Biochemist: There is a tyrosine in a loop of this RNA-binding protein, at the site facing our nanobody. Here are the chains, each numbered sequentially rather than by an antibody scheme.

Target: MTERVLQVAVEQQYFHAMLSGEKTEEYREANQYWTRRLDGREFDKVVITLGYPSKTDMKRRLEMPFTGISRKTIRHPHFGEKDLEVFAINIAPREQWTHDPALTHKKA

Starting nanobody: EVQLVESGGGVVQPGGSLRLSCVASRISVSKIDLAWYRQTPGNQRDWLATIYSSGEIEYADSVKGRFTVSRDNAKNTVYLQMNSLRPEDTALYYCRDQEMEYWGQGTLVTVSS

Structure prediction before any mutation:
Amino acid sequence: MTERVLQVAVEQQYFHAMLSGEKTEEYREANQYWTRRLDGREFDKVVITLGYPSKTDMKRRLEMPFTGISRKTIRHPHFGEKDLEVFAINIAPREQWTHDPALTHKKA
Amino acid sequence: EVQLVESGGGVVQPGGSLRLSCVASRISVSKIDLAWYRQTPGNQRDWLATIYSSGEIEYADSVKGRFTVSRDNAKNTVYLQMNSLRPEDTALYYCRDQEMEYWGQGTLVTVSS
């Protein structure tokens, strides 16, 4: 049975905020694309990439167990204060990661 | 930084055709899930079509049969071929990487006599 992987790409500031522990959730707008990928779906693993690295570039990916997605409504202060529905993908605590780019077999 | 630039908009008569282009830089269009949207004043952006990195294409019911997406990897470009255009197709058209949260400037299509 193939492992169910949720892989998402993020920009550098969000990738680094996950590494530092400041960012514990990754938001995605609940549009048709993300609803198709996320709504009612279950996963085994989350993979976060910094942009679109090659598959061998292990410094630009995080791997962790899937620990949940929730729905939230957030406000947009710059666009007429309309509510925006999002999926919030849990970023597991760093000690649970199955791949951590800062902790290599060389010297971690 | 990845950048997508829309072009090819213009003024056409009802029943006419236009082909829009979405040119990517710093990433191959074959590696992203790319979608076309359109927006009229005072409304949210409407999804029109997605071309997945696999080459699979999905269309909104409202444009199925009139609009066709294609991809030219050599030119790093995705096209939206629009046929049988109607006044209600008048809008600002965008292409967007479905994984990223930015929007380009769009390209304006006006369908009127």
């Amino acid at each position: 049975m193939t492992e169910r992987v949720l892989q998402v790409a993020v920009e550098q500031q969000y990738f680094h905020a996950m590494l530092s522990g400041e960012k514990t959730e990754e938001y995605r707008e609940a549009n048709q694309y993300w609803t198709r990928r996320l709504d009612g779906r279950e996963f085994d693993k989350v993979v976060i990439t910094l942009g679109y690295p090659s598959k061998t570039d292990m410094k630009r990916r995080l791997e962790m167990p899937f620990t949940g997605i929730s729905r939230k409504t957030i406000r947009h202060p710059h666009f007429g204060e309309k509510d925006l529905e999002v999926f919030a993908i849990n970023i597991a605590p760093r000690e649970q990661w199955t791949h951590d780019p800062a902790l290599t077999h060389k010297k971690a | 930084e990845v950048q997508l630039v829309e072009s090819g908009g213009g003024v056409v008569q009802p029943g006419g055709s236009l082909r829009l282009s979405c040119v990517a830089s710093r990433i191959s269009v074959s590696k992203i899930d790319l979608a076309w949207y359109r927006q009229t004043p005072g409304n949210q952006r409407d999804w029109l079509a997605t071309i997945y990195s696999s080459g699979e294409i999905e269309y909104a019911d409202s444009v199925k049969g009139r609009f066709t997406v294609s991809r030219d990897n050599a030119k790093n470009t995705v096209y939206l071929q629009m046929n049988s255009l109607r006044p209600e197709d008048t809008a600002l058209y965008y292409c967007r990487d479905q994984e990223m949260e930015y929007w380009g400037q769009g390209t304006l299509v006006t369908v009127s006599s």

Structural biologist: That is the target's Tyr52, not to be confused with the binder's own Tyr52 in CDR2. The site also includes helical residues, among them Tyr33, Trp34, Arg36 and Arg37, and strand residues such as Ala9 and Arg28. Every structure and outcome here is computed, not measured. Each candidate is compared with the working design, the best so far.

Biochemist: Does I32V, in CDR1, strengthen the binder's hold?

Structural biologist: No, predicted binding stays roughly where it was. Valine is a carbon smaller than isoleucine but still rests against the target's Tyr52. The binder's Glu99 loses its salt bridge to the target's Arg28, at no apparent cost. We keep isoleucine.

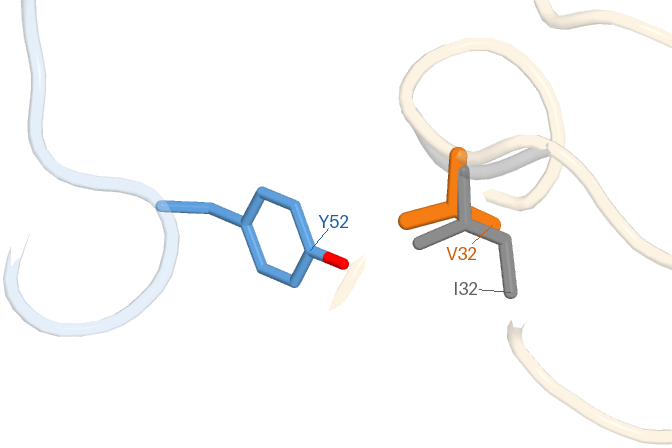
I32V beside the target's Tyr52, with the old side chain gray, the new one orange and target residues blue, as in all the close-ups. Only one of the repeated predictions is pictured each time, with dashes for its possible hydrogen bonds; the description keeps to bonds found in a majority of the models.

Biochemist: If we introduce E56L and E58L in CDR2, should we expect improvement?

Structural biologist: No, expect a steep decline. Each glutamate forms a salt bridge with the target's Arg36, which leucine cannot do, and the candidate has no reliable placement on the target. Arg36 probably needs a polar partner, though the pair doesn't show which substitution matters more.

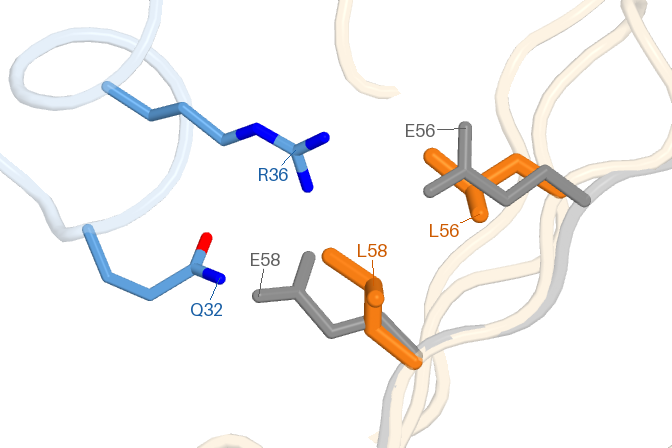
E56L and E58L laid onto the earlier design's pose, with the target's Gln32 and Arg36.

Biochemist: E99L, in CDR3: good or bad for binding?

Structural biologist: Bad, predicted affinity falls sharply. Glu99 hydrogen-bonds to the backbone of the target's Ala9, lies against Trp34 and forms salt bridges with Arg28 and Arg37. Its own backbone also bonds to Arg28. With leucine, no convincing complex emerges, presumably because a hydrocarbon side chain can neither accept hydrogen bonds nor balance those arginines.

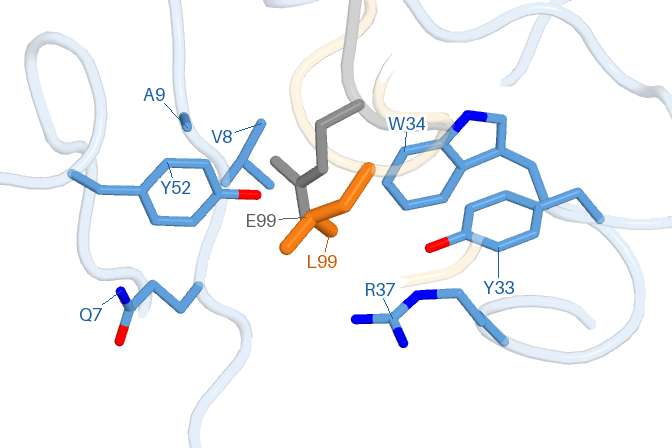
E99L with target residues including Ala9, Trp34 and Arg37.

Biochemist: Do D33E in CDR1 and R96V in CDR3 tighten the grip?

Structural biologist: No, modelled binding gets weaker. Glu33 keeps the aspartate's hydrogen bond to the target's Tyr33 and adds a salt bridge to Arg37, while Val96 gives up only a glancing contact. But the nanobody repositions. It gains framework contacts, loses CDR3 contacts with the target's Trp34, and its Tyr52 stops bonding to the target's Arg36. The new salt bridge apparently doesn't pay for that rearrangement.

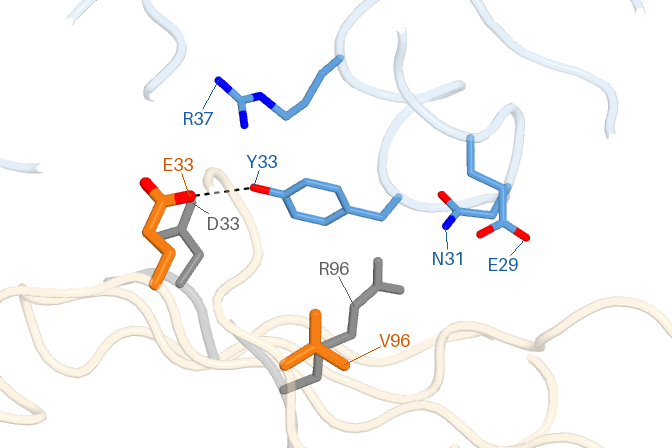
D33E and R96V with the target's Glu29, Asn31, Tyr33 and Arg37.

Biochemist: Should we expect a gain from I27E, in CDR1?

Structural biologist: Yes, improvement is expected, and this becomes the working design. Glutamate lies against the target's Tyr52 as isoleucine did, so the contact changes are elsewhere. The binder's Asp97 settles against that same ring, and Glu99 gains contact with the target's Ala9 and a hydrogen bond to Tyr33. Glu99's salt bridge to Arg28 goes, as does the binder's Gln98 backbone bond to the target's Trp34. The benefit may be indirect, through how CDR3 sits.

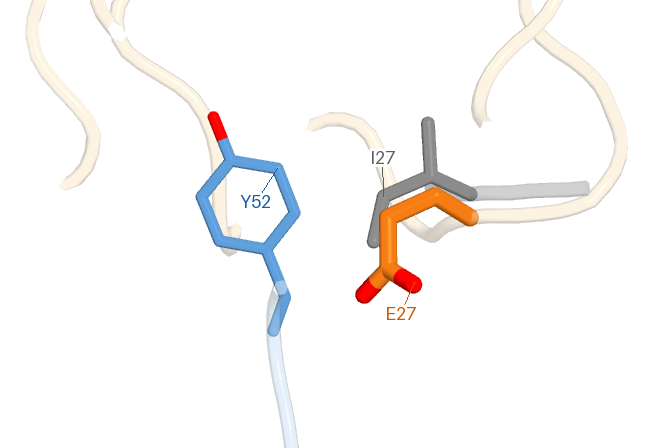
I27E beside the target's Tyr52.

Biochemist: Would I32F with R96G help or hurt?

Structural biologist: Hurt, predicted binding drops. Phe32 still meets the target's Tyr52, and Gly96 loses just a faint touch on Asn31. Yet the binder sits differently, with its Glu27 leaving the target's Tyr52 and its Asp33 leaving Tyr33. The bulkier ring could be responsible, or a loop loosened by glycine.

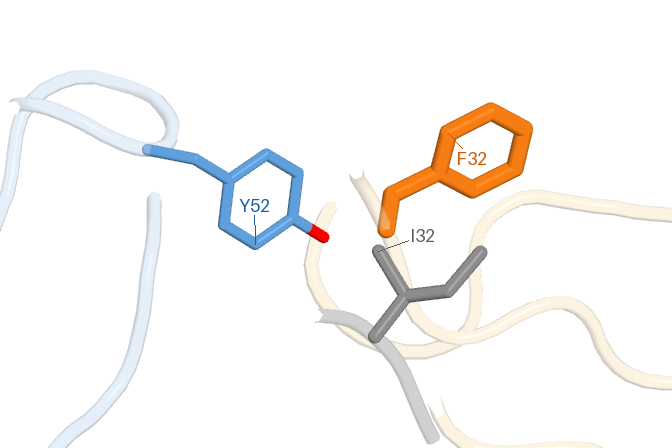
I32F beside the target's Tyr52.

Biochemist: Does D97V with E99L strengthen the hold of CDR3?

Structural biologist: No, it is predicted to be far weaker, without a trustworthy binding arrangement. Valine cannot make Asp97's hydrogen bond to the target's Tyr52, and leucine removes the carboxylate at 99. E99L is already very damaging alone, so we learn little about 97.

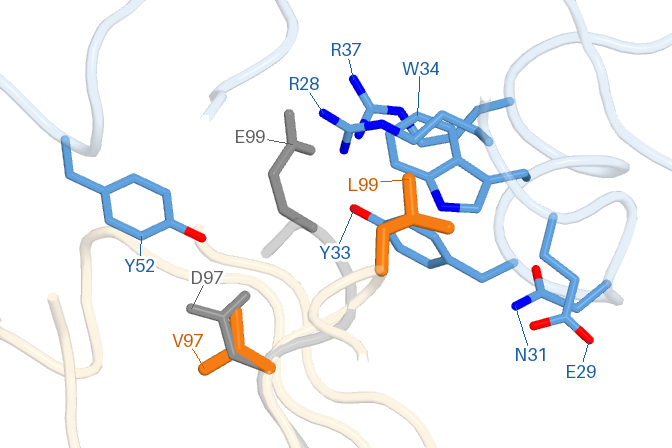
D97V and E99L laid onto the earlier design's pose, with target residues including Arg28, Arg37 and Tyr52.

Biochemist: If E99L comes with E101Y, also in CDR3, should the binder improve?

Structural biologist: No, expect a large decline. Tyr101 replaces a glutamate that sat near the like-charged Glu29 of the target, and in an altered orientation it touches Glu11, Tyr14, His78 and Phe79 and bonds to Glu26. But Leu99 makes only nonpolar contacts, and the binder's Glu27 and Asp33 lose their partners. The added surface seems a poor trade for the polar anchoring.

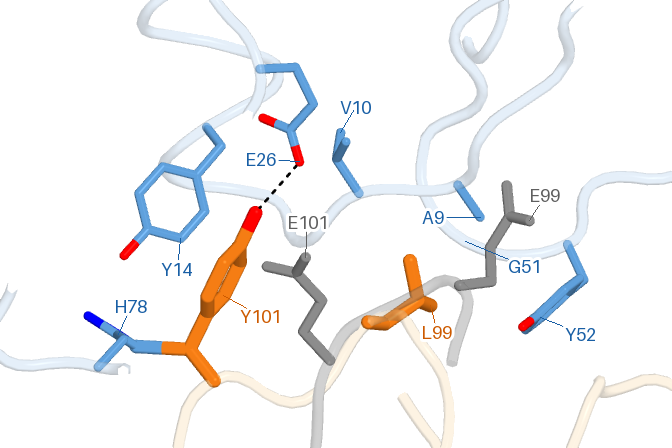
E99L and E101Y, the old binder laid onto the new pose, with target residues including Ala9, Tyr14, Glu26 and His78.

Biochemist: What about E99D, good or bad?

Structural biologist: Bad, computed binding drops a long way. Aspartate keeps the charge and the hydrogen bonds to the target's Ala9 and Arg28, but loses Tyr33, Trp34, Tyr52 and the salt bridge to Arg37. Being a carbon shorter, it seems unable to reach an arginine's charge in this working design.

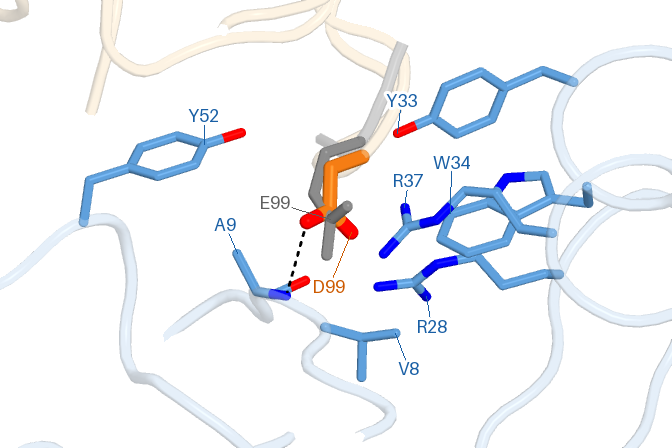
E99D with target residues including Ala9, Arg28, Trp34 and Arg37.

Biochemist: Does Q98N, next door, strengthen binding?

Structural biologist: No, the prediction is weaker. The shorter amide still leans on the target's Tyr33 and even gains a backbone hydrogen bond to Trp34. The contacts don't explain the loss, and glutamine stays.

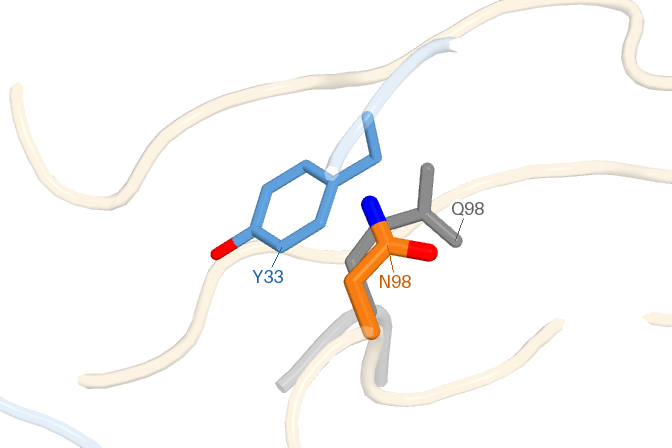
Q98N beside the target's Tyr33.

Biochemist: If we introduce E101G, is improvement likely?

Structural biologist: Yes, binding is expected to improve, and we carry it forward with I27E. Glu101 put a negative charge near the target's Glu29. Glycine makes no lasting contact, but removes that charge, and the binder's Glu99 regains its salt bridge to the target's Arg28. Relief of repulsion is the likely reason, perhaps helped by a more flexible loop.

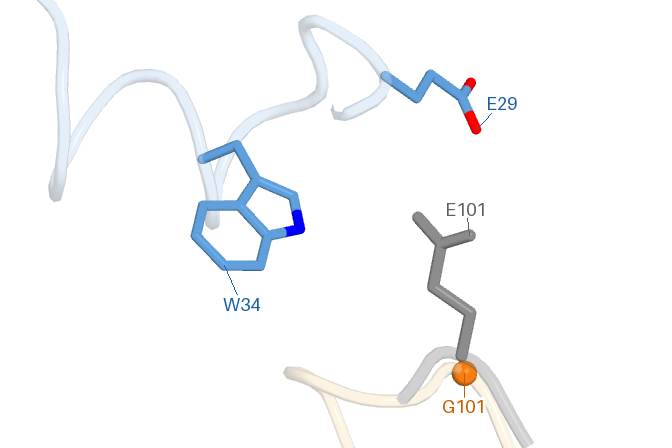
E101G with the target's Glu29 and Trp34.

Biochemist: Is E58Q good or bad for binding?

Structural biologist: Neither, predicted binding holds steady. Glu58 has a hydrogen bond to the target's Gln32 and a salt bridge to Arg36, whereas glutamine only grazes them. The binder's Glu56 is still available to Arg36, which may make this charge dispensable. The working design is unchanged.

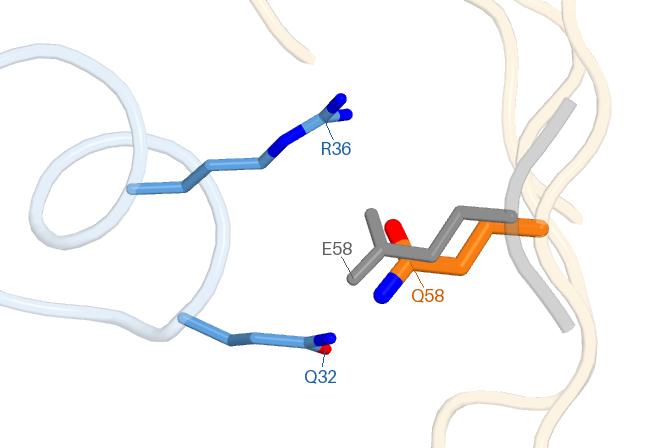
E58Q with the target's Gln32 and Arg36.

Biochemist: Does E27R, together with Y102N in CDR3, give a firmer hold?

Structural biologist: No, modelled binding is much weaker. Arg27 still lies against the target's Tyr52, but Asn102 loses the tyrosine's hydrogen bond to the target's Glu11, and the binder's Glu99 loses its salt bridge to Arg28. Either the charge reversal or the missing tyrosine could account for it.

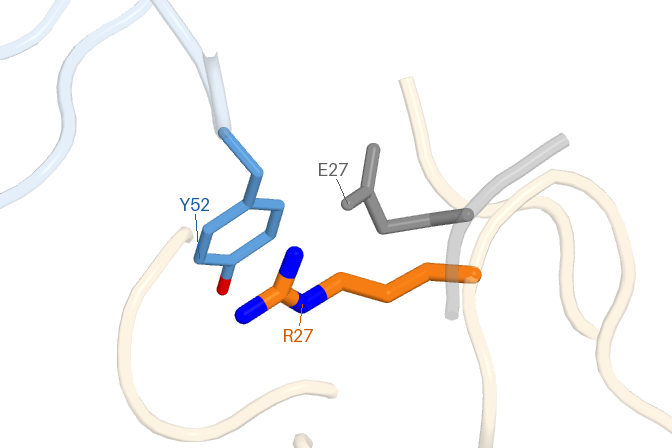
E27R beside the target's Tyr52.

Biochemist: Should we expect better from the binder's Y52R with D97L?

Structural biologist: No, expect a decline. The binder's Tyr52 rests against the target's Tyr33 and Arg36 and hydrogen-bonds to the latter. Arginine bonds to Tyr33 instead, but brings positive charge close to Arg37. Leu97 loses the hydrogen bond to the target's Tyr52 and hardly reaches it. The binder moves, and its Glu99 parts from the target's Arg37. Repulsion and lost hydrogen bonds may both contribute.

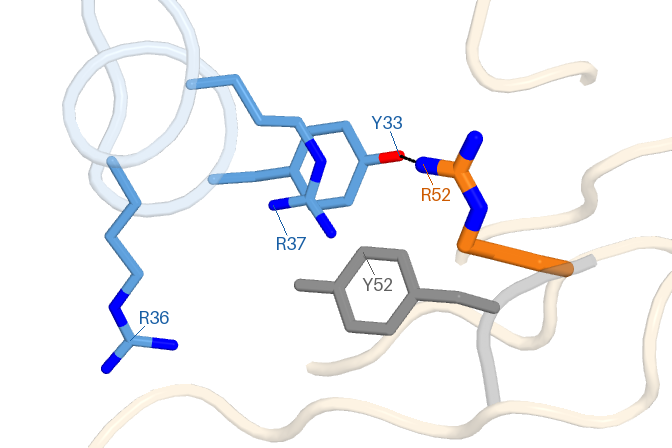
The binder's Y52R with the target's Tyr33, Arg36 and Arg37.

Biochemist: D97I with E99Q: a help or a hindrance?

Structural biologist: A severe hindrance in the prediction, which finds no dependable docking. Glutamine has glutamate's length but no charge for the target's Arg28 and Arg37, and isoleucine cannot hydrogen-bond to its Tyr52. That fits a need for acid in this part of CDR3, without separating the positions.

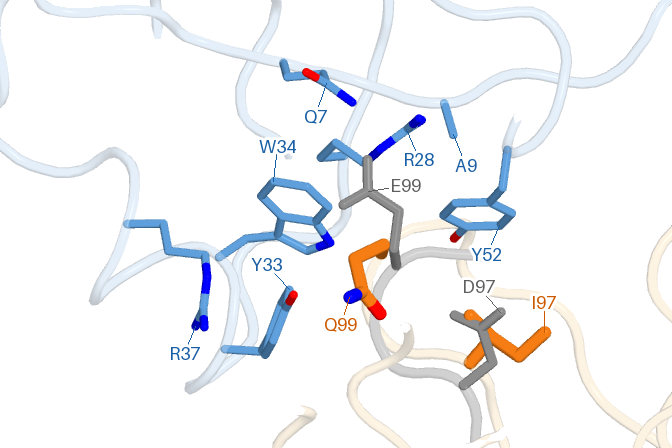
D97I and E99Q with target residues including Arg28, Arg37 and Tyr52.

Biochemist: Does I32L with E99D strengthen the hold?

Structural biologist: Yes, predicted binding strengthens, and both substitutions join the working design. Leu32 keeps the contact with the target's Tyr52. Asp99 again gives up Arg37, but this time keeps Trp34 and a salt bridge to Arg28, along with the bond to Ala9's backbone. Unlike the earlier E99D candidate, this one has Leu32 and Gly101, and either might let the shorter acid seat properly. Neither new substitution can take the credit alone.

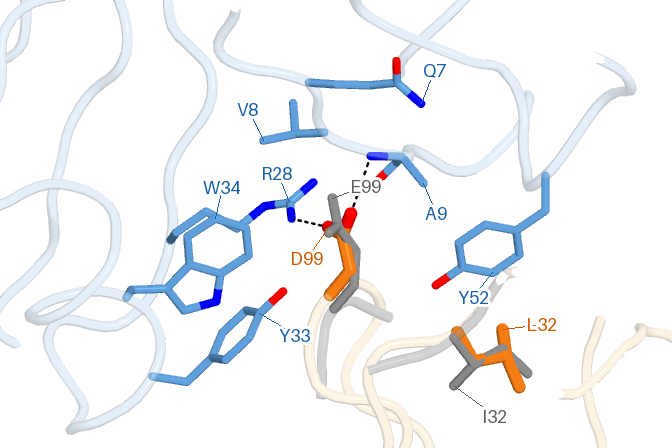
I32L and E99D with target residues including Ala9, Arg28, Trp34 and Tyr52.

Biochemist: If we introduce L32G and E58N, should the binder improve?

Structural biologist: No, expect a large drop. Glycine all but loses the target's Tyr52, and asparagine trades the salt bridge to Arg36 for a marginal touch. Since E58Q was tolerated, I suspect the missing side chain at 32, but asparagine is shorter than glutamine and may share the blame.

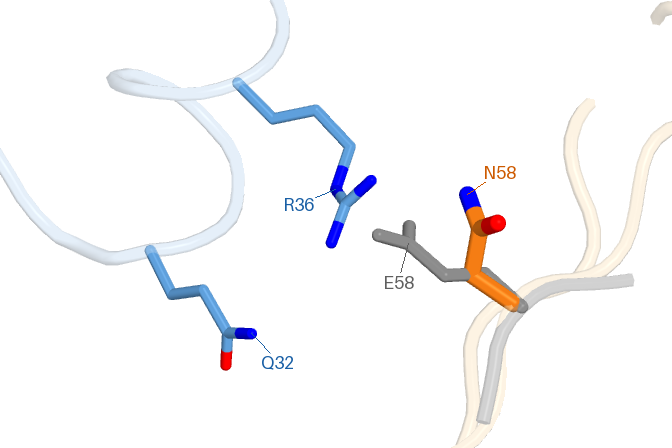
E58N with the target's Gln32 and Arg36.

Biochemist: Is D33R good or bad?

Structural biologist: Bad, predicted affinity falls steeply. Arginine still touches the target's Tyr33, but hydrogen-bonds to Gln7's backbone instead. The nanobody reorients and makes new framework contacts, while its Lys31 loses a bond to the backbone of the target's Tyr52 and its Asp99 leaves Trp34. A long, positive side chain probably fits poorly beside this arginine-bearing helix.

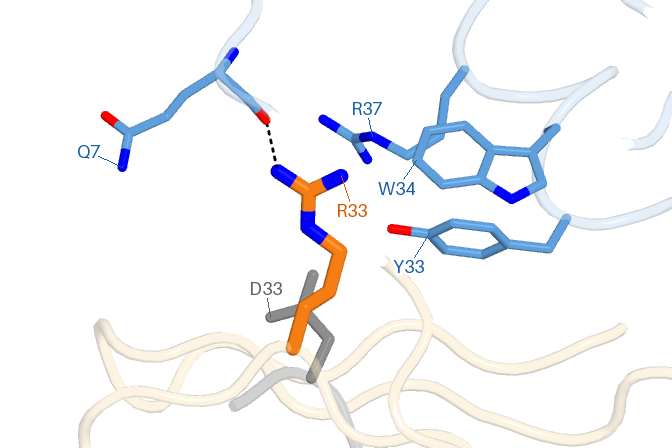
D33R with the target's Gln7, Tyr33, Trp34 and Arg37.

Biochemist: Does I57T, in CDR2, strengthen binding?

Structural biologist: No, computed binding is about the same. Neither isoleucine nor threonine keeps up any contact with the target, which likely explains the indifference. Isoleucine stays.

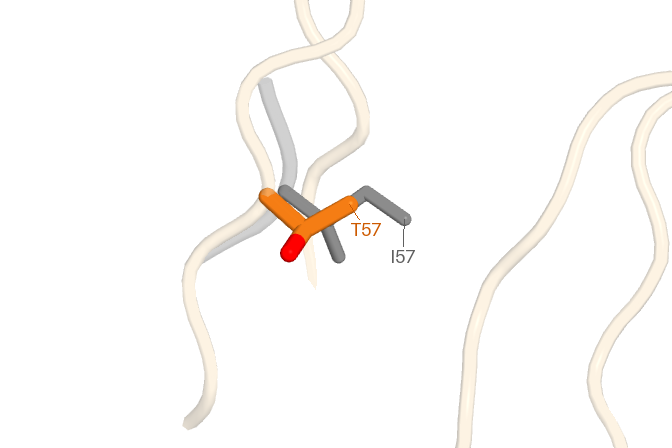
I57T, with no target residue close enough to be drawn.

Biochemist: Which design comes out best overall?

Structural biologist: The one carrying I27E, I32L, E99D and E101G. It is predicted to bind far better than the start, with a confidently modelled interface.

Final nanobody: EVQLVESGGGVVQPGGSLRLSCVASRESVSKLDLAWYRQTPGNQRDWLATIYSSGEIEYADSVKGRFTVSRDNAKNTVYLQMNSLRPEDTALYYCRDQDMGYWGQGTLVTVSS

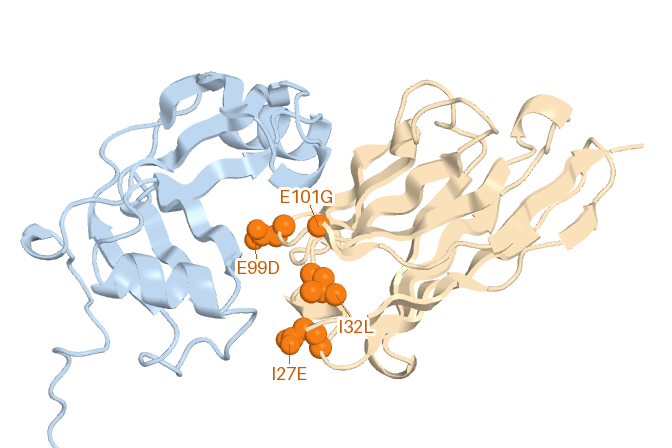
The whole final complex, target pale blue and binder pale orange, with side chains that differ from the start as orange spheres.

Biochemist: So what does this target want from a binder?

Structural biologist: The predictions favor an acid at binder position 99, bonded to the backbone of the target's Ala9 and paired with Arg28 or Arg37. Whether glutamate or aspartate suits depends on the rest of the binder. Around the target's Tyr52, they favor glutamate at 27 and a medium aliphatic side chain at 32, with Asp97 supplying a hydrogen bond and Met100 nonpolar contact.

On the helical side, the favored design sets the binder's Asp33 and Gln98 against the target's Tyr33, and its Tyr52, Glu56 and Glu58 against Arg36, although 58 tolerates glutamine. The binder's Tyr102 bonds to the target's Glu11. The evidence for 56, 97, 102 and the binder's Tyr52 comes only from paired substitutions, and Met100 is untested.

The predictions argue against leucine at 99, stripping the acids facing Arg36 together, arginine beside the target's helical arginines, and an acid at 101 near its Glu29. They also discourage new contacts that come at the price of pulling the binder's loops off the target's Tyr33, Trp34 and Tyr52.